User: The target is an OmpA-like domain-containing protein.

Target sequence: MTPTGRTRIDNTLAELKSSGIRLRSISIVGHTDPIGSLEFNQRLSVARANSVRDYLVAQGVPANIIQTEGRGPSELKVTEADCRAQGKAKNRTALIACYEPNRRVDIRAAGEQGG

Starting antibody Fv, each chain numbered sequentially: VH: QVQLVQSGAEVKKPGSSVKVSCKASGGISRFYGIGWVRQAPGQGLEWVGSVLLSDGTANYARKFQGRVTITADKSSNIAYMELTSLRFEDTAVYYCARLPPVIEITIFYPPPGAIGVWGQGTTVTVSS VL: QSALTQPPSASGSPGQSVTISCTGTYNDVGYLDFVSWYQQHAGKVPKLMIFEGNQRASGVPDRFSGSKSGNTASLTVSGLQAEDEADYYCSSFDIILEGDVFGGGTKLTVL

Modelled complex:
Amino acid sequence: MTPTGRTRIDNTLAELKSSGIRLRSISIVGHTDPIGSLEFNQRLSVARANSVRDYLVAQGVPANIIQTEGRGPSELKVTEADCRAQGKAKNRTALIACYEPNRRVDIRAAGEQGG
Amino acid sequence: QVQLVQSGAEVKKPGSSVKVSCKASGGISRFYGIGWVRQAPGQGLEWVGSVLLSDGTANYARKFQGRVTITADKSSNIAYMELTSLRFEDTAVYYCARLPPVIEITIFYPPPGAIGVWGQGTTVTVSS
Amino acid sequence: QSALTQPPSASGSPGQSVTISCTGTYNDVGYLDFVSWYQQHAGKVPKLMIFEGNQRASGVPDRFSGSKSGNTASLTVSGLQAEDEADYYCSSFDIILEGDVFGGGTKLTVL
Repeated sequence: MTPTGRTRIDNTLAELKSSGIRLRSISIVGHTDPIGSLEFNQRLSVARANSVRDYLVAQGVPANIIQTEGRGPSELKVTEADCRAQGKAKNRTALIACYEPNRRVDIRAAGEQGG
Repeated sequence: QVQLVQSGAEVKKPGSSVKVSCKASGGISRFYGIGWVRQAPGQGLEWVGSVLLSDGTANYARKFQGRVTITADKSSNIAYMELTSLRFEDTAVYYCARLPPVIEITIFYPPPGAIGVWGQGTTVTVSS
Repeated sequence: QSALTQPPSASGSPGQSVTISCTGTYNDVGYLDFVSWYQQHAGKVPKLMIFEGNQRASGVPDRFSGSKSGNTASLTVSGLQAEDEADYYCSSFDIILEGDVFGGGTKLTVL
């Protein structure tokens, strides 16, 4: 997991603690851009989601409230058509850069007020 | 302690609009949302919609889609519900409520793959 | 210790074929088909030769080819020429480390 990703998680966990919010459930969904095979991207998306889960567990989050899933490139934020319309599909390098919003892990958690 | 303080009563004509405010005095974490529920005289509770304080994302019940706008000003911890094209059947008490907290984080990744472009290199020598 | 194992050296005569192996694990070579091969002449920056297992980079002759079987990737150089004498490195994405890992390099000598 990237250093920026670790920092975002650490800051959020600290803010949750100071706010008295306890996590009840966590959904972690990995995503890829559409470059490469579907099988490769499915496996990569799962690996991304699991790496985030492992980090949360290492930070003290109970594993039993965490669910992970990989969705490969099935839920693109930016399509090839979007990139082409913006003039960002001239070559493979430009397209890979345009696809950055797709290469992500989405973490959604439900909390409750402690105390 | 968090308290939700709403704007005062309003009297409106059919076809006009109303905007009700809801302030979370005492502070409220950005992880919470504000929901809106109404109750017509002698009737049960009816969900109108909600807004997340973190990013202003709103959700509307289908019955109100196209007539309601729910917003939040996270700098002031105030949420607003605006209902347009008012009808006589919109006569109700409109409540705001603090929703359970929701946390959303997105982490971005570089592309996996080969290095096609290299710098010339920088020699670093470490000596005593 | 390198994460991917390469033979330290390989050699061949002009016109022959040589194959350089790159052995890893399921998590780096076996799981993803993303092995890359780099050529580095003495004193020069690395040059990408093969990517995504078997794709030739722009301007790379077709006598360079990549393949994979299980946890072992291979670079084959056919029709060996004197200018092929260089160090060759493999790399792959490791799904556990979430980053690239490299082989220790293979010095290819043209006899």

Expert: All structures and binding changes here are computed predictions, not laboratory measurements.

User: With heavy-chain Y to N at position 32 and F to Y at position 108, is the antibody expected to bind more tightly?

Expert: Yes, it is predicted to bind more tightly, and becomes the running best. Heavy-chain N32 keeps the hydrogen bond to target Q113 but leaves I21. In CDR-H3, Y108 lies against target P101 and R104, as phenylalanine does. Heavy-chain R98 also gains contact with target Q113 and G114. Neither substitution can be credited alone.

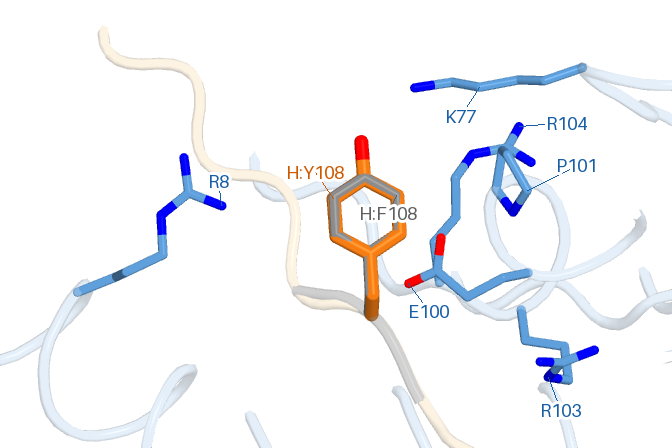
Heavy-chain F to Y at position 108, old side chain gray and new orange, with target P101 and R104 in blue. In every panel, a dashed line is a polar contact in that particular model; the text counts only contacts that most of the models share.

User: In which direction do heavy-chain T to L at position 106 and Y to M at position 108 push binding?

Expert: Sharply downward, in the prediction. Leucine lacks the hydroxyl that bonds to target D106, and methionine trades target P101 and R104 for E100. Either loss could matter.

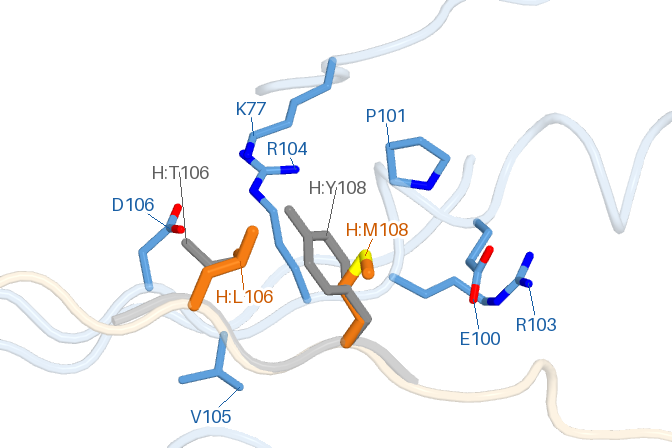
Heavy-chain T to L at position 106 and Y to M at position 108, with target E100, R104 and D106.

User: If the binder carries heavy-chain Y to K at position 108 and light-chain F to W at position 34, does modelled binding strengthen?

Expert: No, it is expected to weaken. Lysine forms a salt bridge with target E100 but gives up P101 and R104. The bulkier tryptophan only grazes target F40, whereas phenylalanine rests on I35, G36 and F40. The new charge pair apparently cannot repay the lost packing.

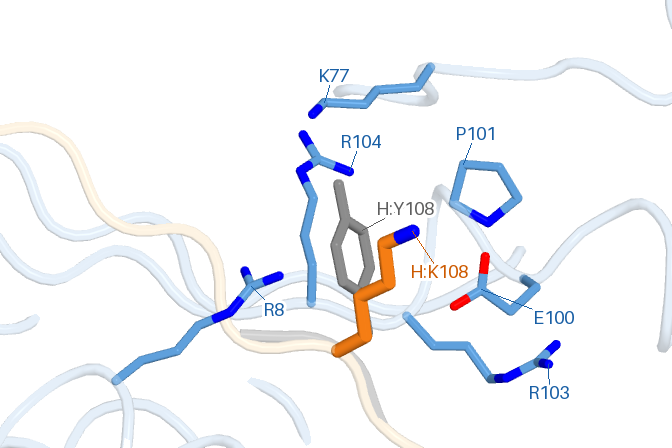
Heavy-chain Y to K at position 108, with target E100, P101 and R104.

User: Are heavy-chain N to R at position 32 and light-chain E to N at position 98 expected to bring stronger binding?

Expert: No, predicted binding weakens greatly. In the running best, heavy-chain N32 bonds to target Q113, while light-chain E98 brushes target M1 and S51. The variant cannot be placed reliably, so the cause is unclear.

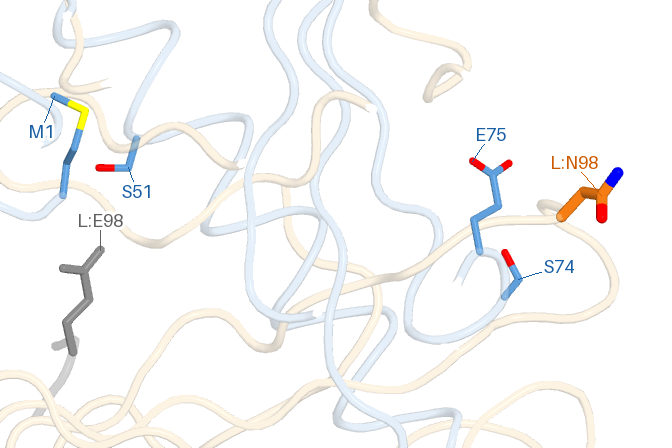
Light-chain E to N at position 98, overlaid on the earlier pose, with target M1 and S51.

User: Is predicted binding tighter with heavy-chain S to G at position 29, F to L at position 31 and T to I at position 106, plus light-chain I to L at position 95?

Expert: No, modelled binding is far weaker, with no trustworthy pose. This step removes the heavy-chain F31 ring from target T12, E15, L16 and I21, and the hydroxyl that bonds to target D106. Both are plausible causes, neither isolated.

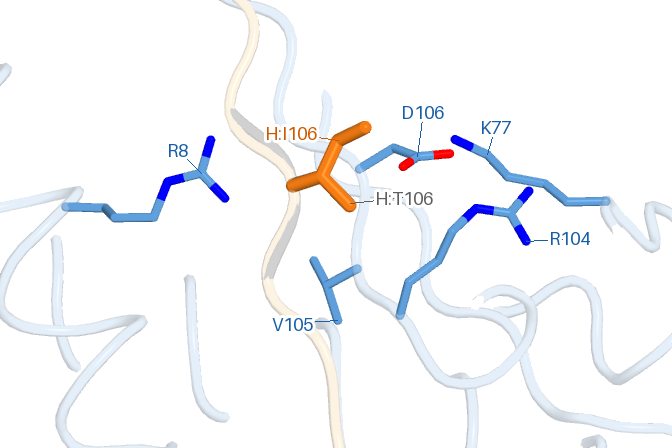
Heavy-chain T to I at position 106, with target R8, R104 and D106.

User: Which way does binding move with heavy-chain G to Y at position 27 and Y to I at position 108, plus light-chain F to W at position 34 and I to L at position 95?

Expert: Downward, by prediction. Heavy-chain Y27 gains a hydrogen bond to the target's S19 backbone, but heavy-chain I108 exchanges target P101 and R104 for E100. Light-chain W34 has no stable contact, and light-chain L95 keeps target L44 while losing F40 and R43. These losses seem to outweigh the gain.

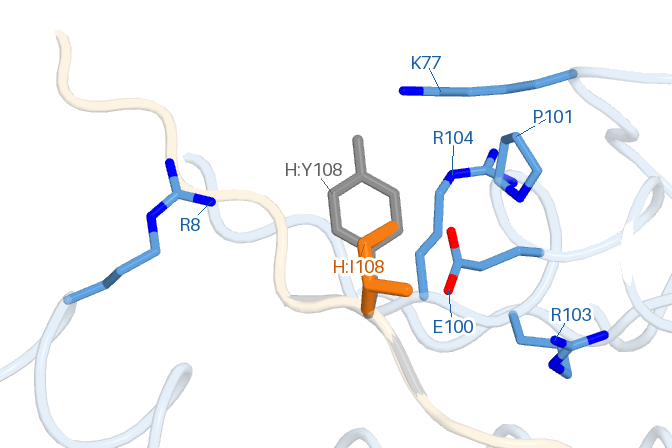
Heavy-chain Y to I at position 108, with target E100, P101 and R104.

User: Would computed binding strengthen with heavy-chain S to N at position 29 and P to W at position 101, plus light-chain Y to F at position 31 and F to Y at position 51?

Expert: No, it is predicted to weaken greatly. Heavy-chain P101 nestles against target I21 and G111 to Q113, where tryptophan may be too large. Light-chain Y31 hydrogen-bonds to target E39, which a phenylalanine side chain cannot do. The variant's pose is too uncertain to confirm either idea.

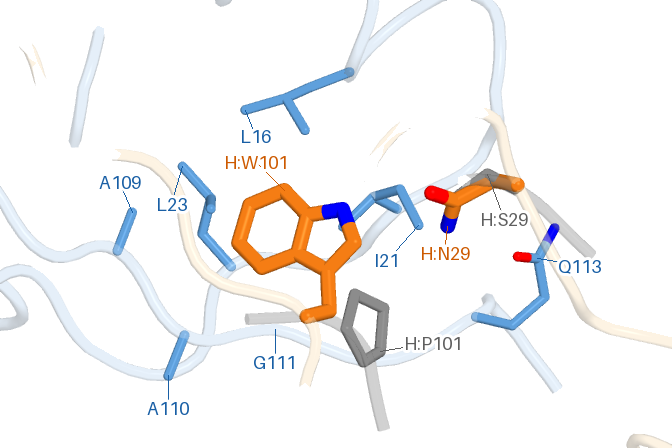
Heavy-chain P to W at position 101 and S to N at position 29, with target I21, G111 and Q113.

User: Is stronger binding predicted with heavy-chain A to R at position 114, plus light-chain G to P at position 30, G to V at position 53 and I to T at position 96?

Expert: Yes, computed binding is stronger, and all four join the running best. Heavy-chain R114 just reaches target T93 and I96, unlike alanine. The light-chain positions make no consistent contact before or after. Replacing glycines might stiffen the loops, but the contacts do not explain the gain.

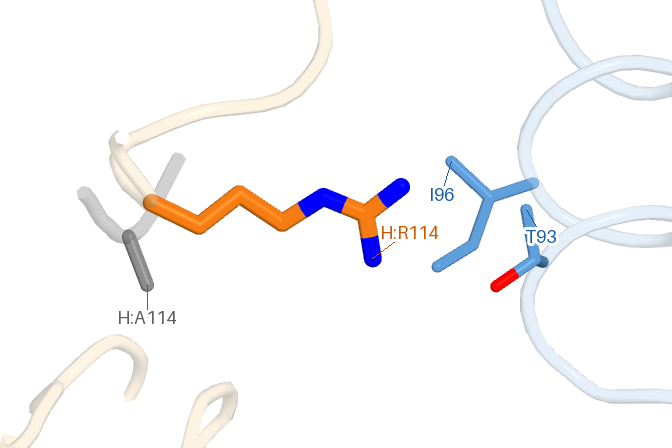
Heavy-chain A to R at position 114, with target T93 and I96.

User: Is a variant with light-chain F to Q at position 34 and E to R at position 52 expected to bind more tightly?

Expert: No, predicted binding is weaker. Glutamine retains target F40 but loses I35 and G36. Arginine replaces a salt bridge to target R92 with a nearby like charge, which probably repels it.

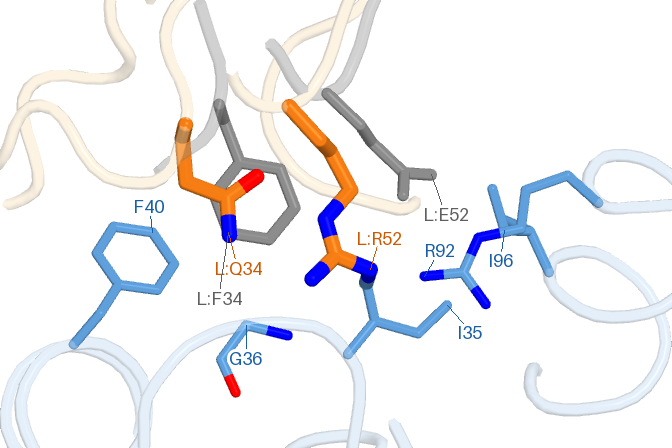
Light-chain F to Q at position 34 and E to R at position 52, with target I35, F40 and R92.

User: Where do heavy-chain I to Y at position 105 and light-chain E to F at position 52 push binding?

Expert: Steeply downward, as modelled. Tyrosine keeps the backbone bond to target I107 and adds contact with R8 and I9, but heavy-chain I107 loses target I9, suggesting crowding. Phenylalanine meets target I35 and I96 at the cost of the R92 salt bridge.

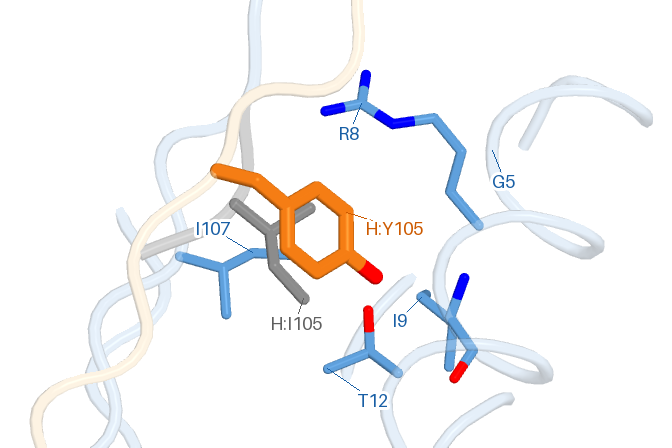
Heavy-chain I to Y at position 105, with target R8, I9, T12 and I107.

User: With heavy-chain L to K at position 52 and P to Q at position 111, would modelled binding get stronger?

Expert: Yes, it is expected to strengthen, and both enter the running best. Heavy-chain position 52 has no lasting target contact either way, and glutamine keeps target I96 while losing R103. Light-chain E52 gains target I35, but the contacts offer no clear explanation.

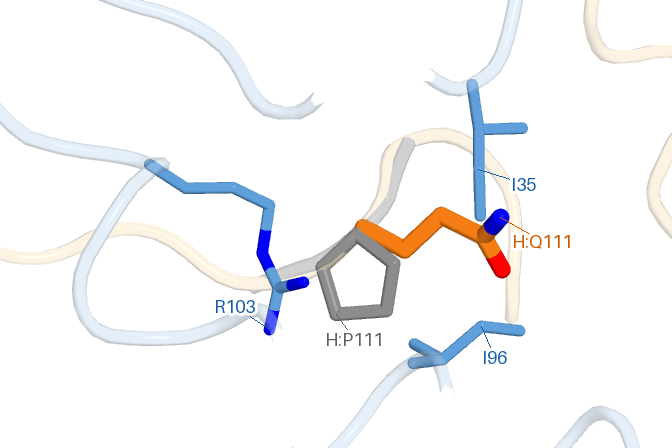
Heavy-chain P to Q at position 111, with target I35, I96 and R103.

User: Are heavy-chain I to Y at position 103 and T to S at position 106, plus light-chain D to V at position 33 and I to L at position 95, expected to give stronger binding?

Expert: No, predicted binding falls sharply. Tyrosine loses isoleucine's packing against target L16 and A109, along with the backbone bond to A109. Serine keeps the bond to target D106 but leaves R104, and valine forfeits the bond to target S37. Light-chain L95 retains its neighbours this time.

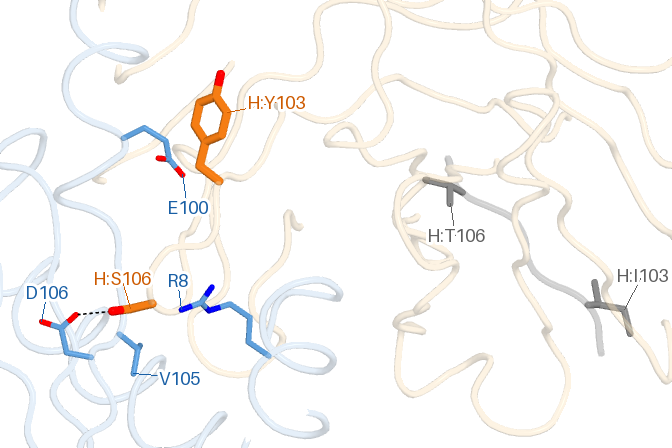
Heavy-chain I to Y at position 103 and T to S at position 106, the old binder overlaid on the new pose, with target R8 and D106.

User: Is predicted binding tighter with heavy-chain G to Q at position 27 and P to H at position 101?

Expert: No, computed binding is weaker. Glutamine, like glycine, only skims target Q113. Histidine still bonds to target G111, but no longer backbone to backbone. It loses target Q113, as do heavy-chain N32 and R98, suggesting that this edge of the interface loosens.

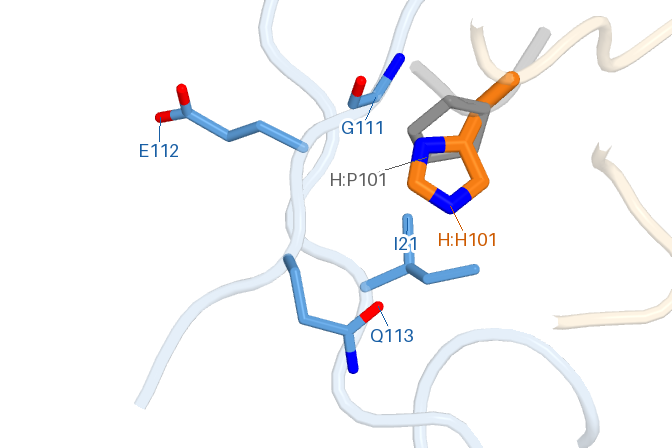
Heavy-chain P to H at position 101, with target I21, G111 and Q113.

User: In which direction do light-chain F to L at position 51 and F to I at position 93 push binding?

Expert: Downward, in the prediction. Leucine loses the framework ring's contact with target I96. Isoleucine settles against target F40, but light-chain D33 and I95 lose target F40 and L44 respectively, so packing may suffer overall.

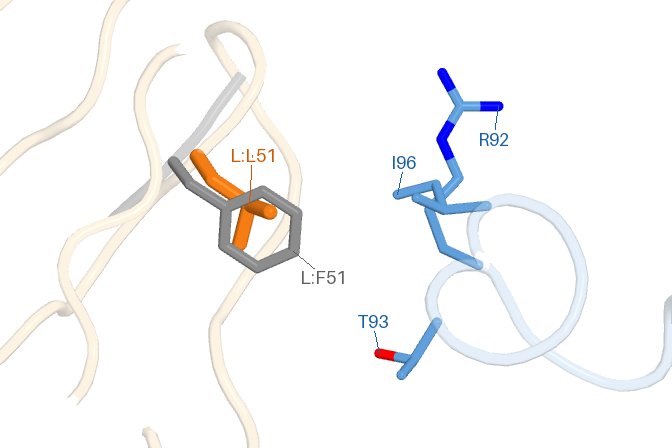
Light-chain F to L at position 51, with target R92, T93 and I96.

User: Which design is best overall?

Expert: The one combining the substitutions of steps 1, 8 and 11, which is predicted to bind far better than the start, with a confidently modelled interface.

Its sequence: VH: QVQLVQSGAEVKKPGSSVKVSCKASGGISRFNGIGWVRQAPGQGLEWVGSVKLSDGTANYARKFQGRVTITADKSSNIAYMELTSLRFEDTAVYYCARLPPVIEITIYYPQPGRIGVWGQGTTVTVSS VL: QSALTQPPSASGSPGQSVTISCTGTYNDVPYLDFVSWYQQHAGKVPKLMIFEVNQRASGVPDRFSGSKSGNTASLTVSGLQAEDEADYYCSSFDITLEGDVFGGGTKLTVL

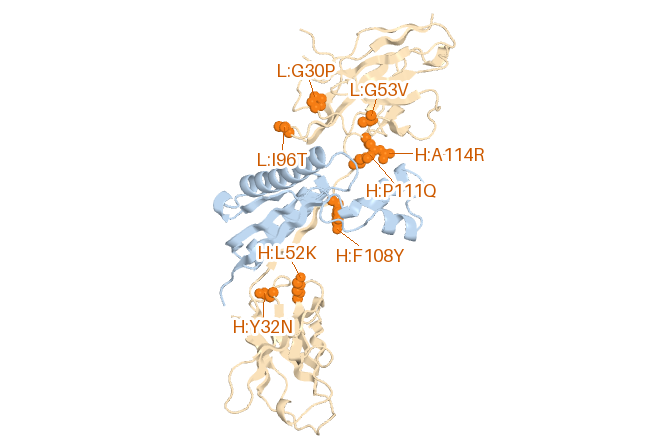
The final complex, target pale blue and binder pale orange, with substituted side chains as orange spheres.

User: What does this target want from a binder?

Expert: The predictions favor a CDR-H3 that pairs like a strand with the target, heavy-chain P101, I103, I105, I107 and Y109 making backbone bonds to target G111, A109, I107, V105 and R103. Along this loop they favor proline at 101, aliphatic isoleucines, E104 opposite target R108, threonine at 106 for both hydrogen bonding and packing, and an aromatic ring at 108. Nearby, heavy-chain F31 covers the target helix around L16, and heavy-chain N32 bonds to target Q113.

They also favor light-chain F34 and I95 around target F40, light-chain F51 against target I96, and acidic light-chain E52 facing target R92.

They disfavor bulky rings at heavy-chain 101, 103 and 105, nonaromatic residues at heavy-chain 108, tryptophan at light-chain 34, and losing the salt bridge to target R92. Because every step combines substitutions, each preference is an inference. The predicted gains all preserve the paired strand, mostly changing residues around it.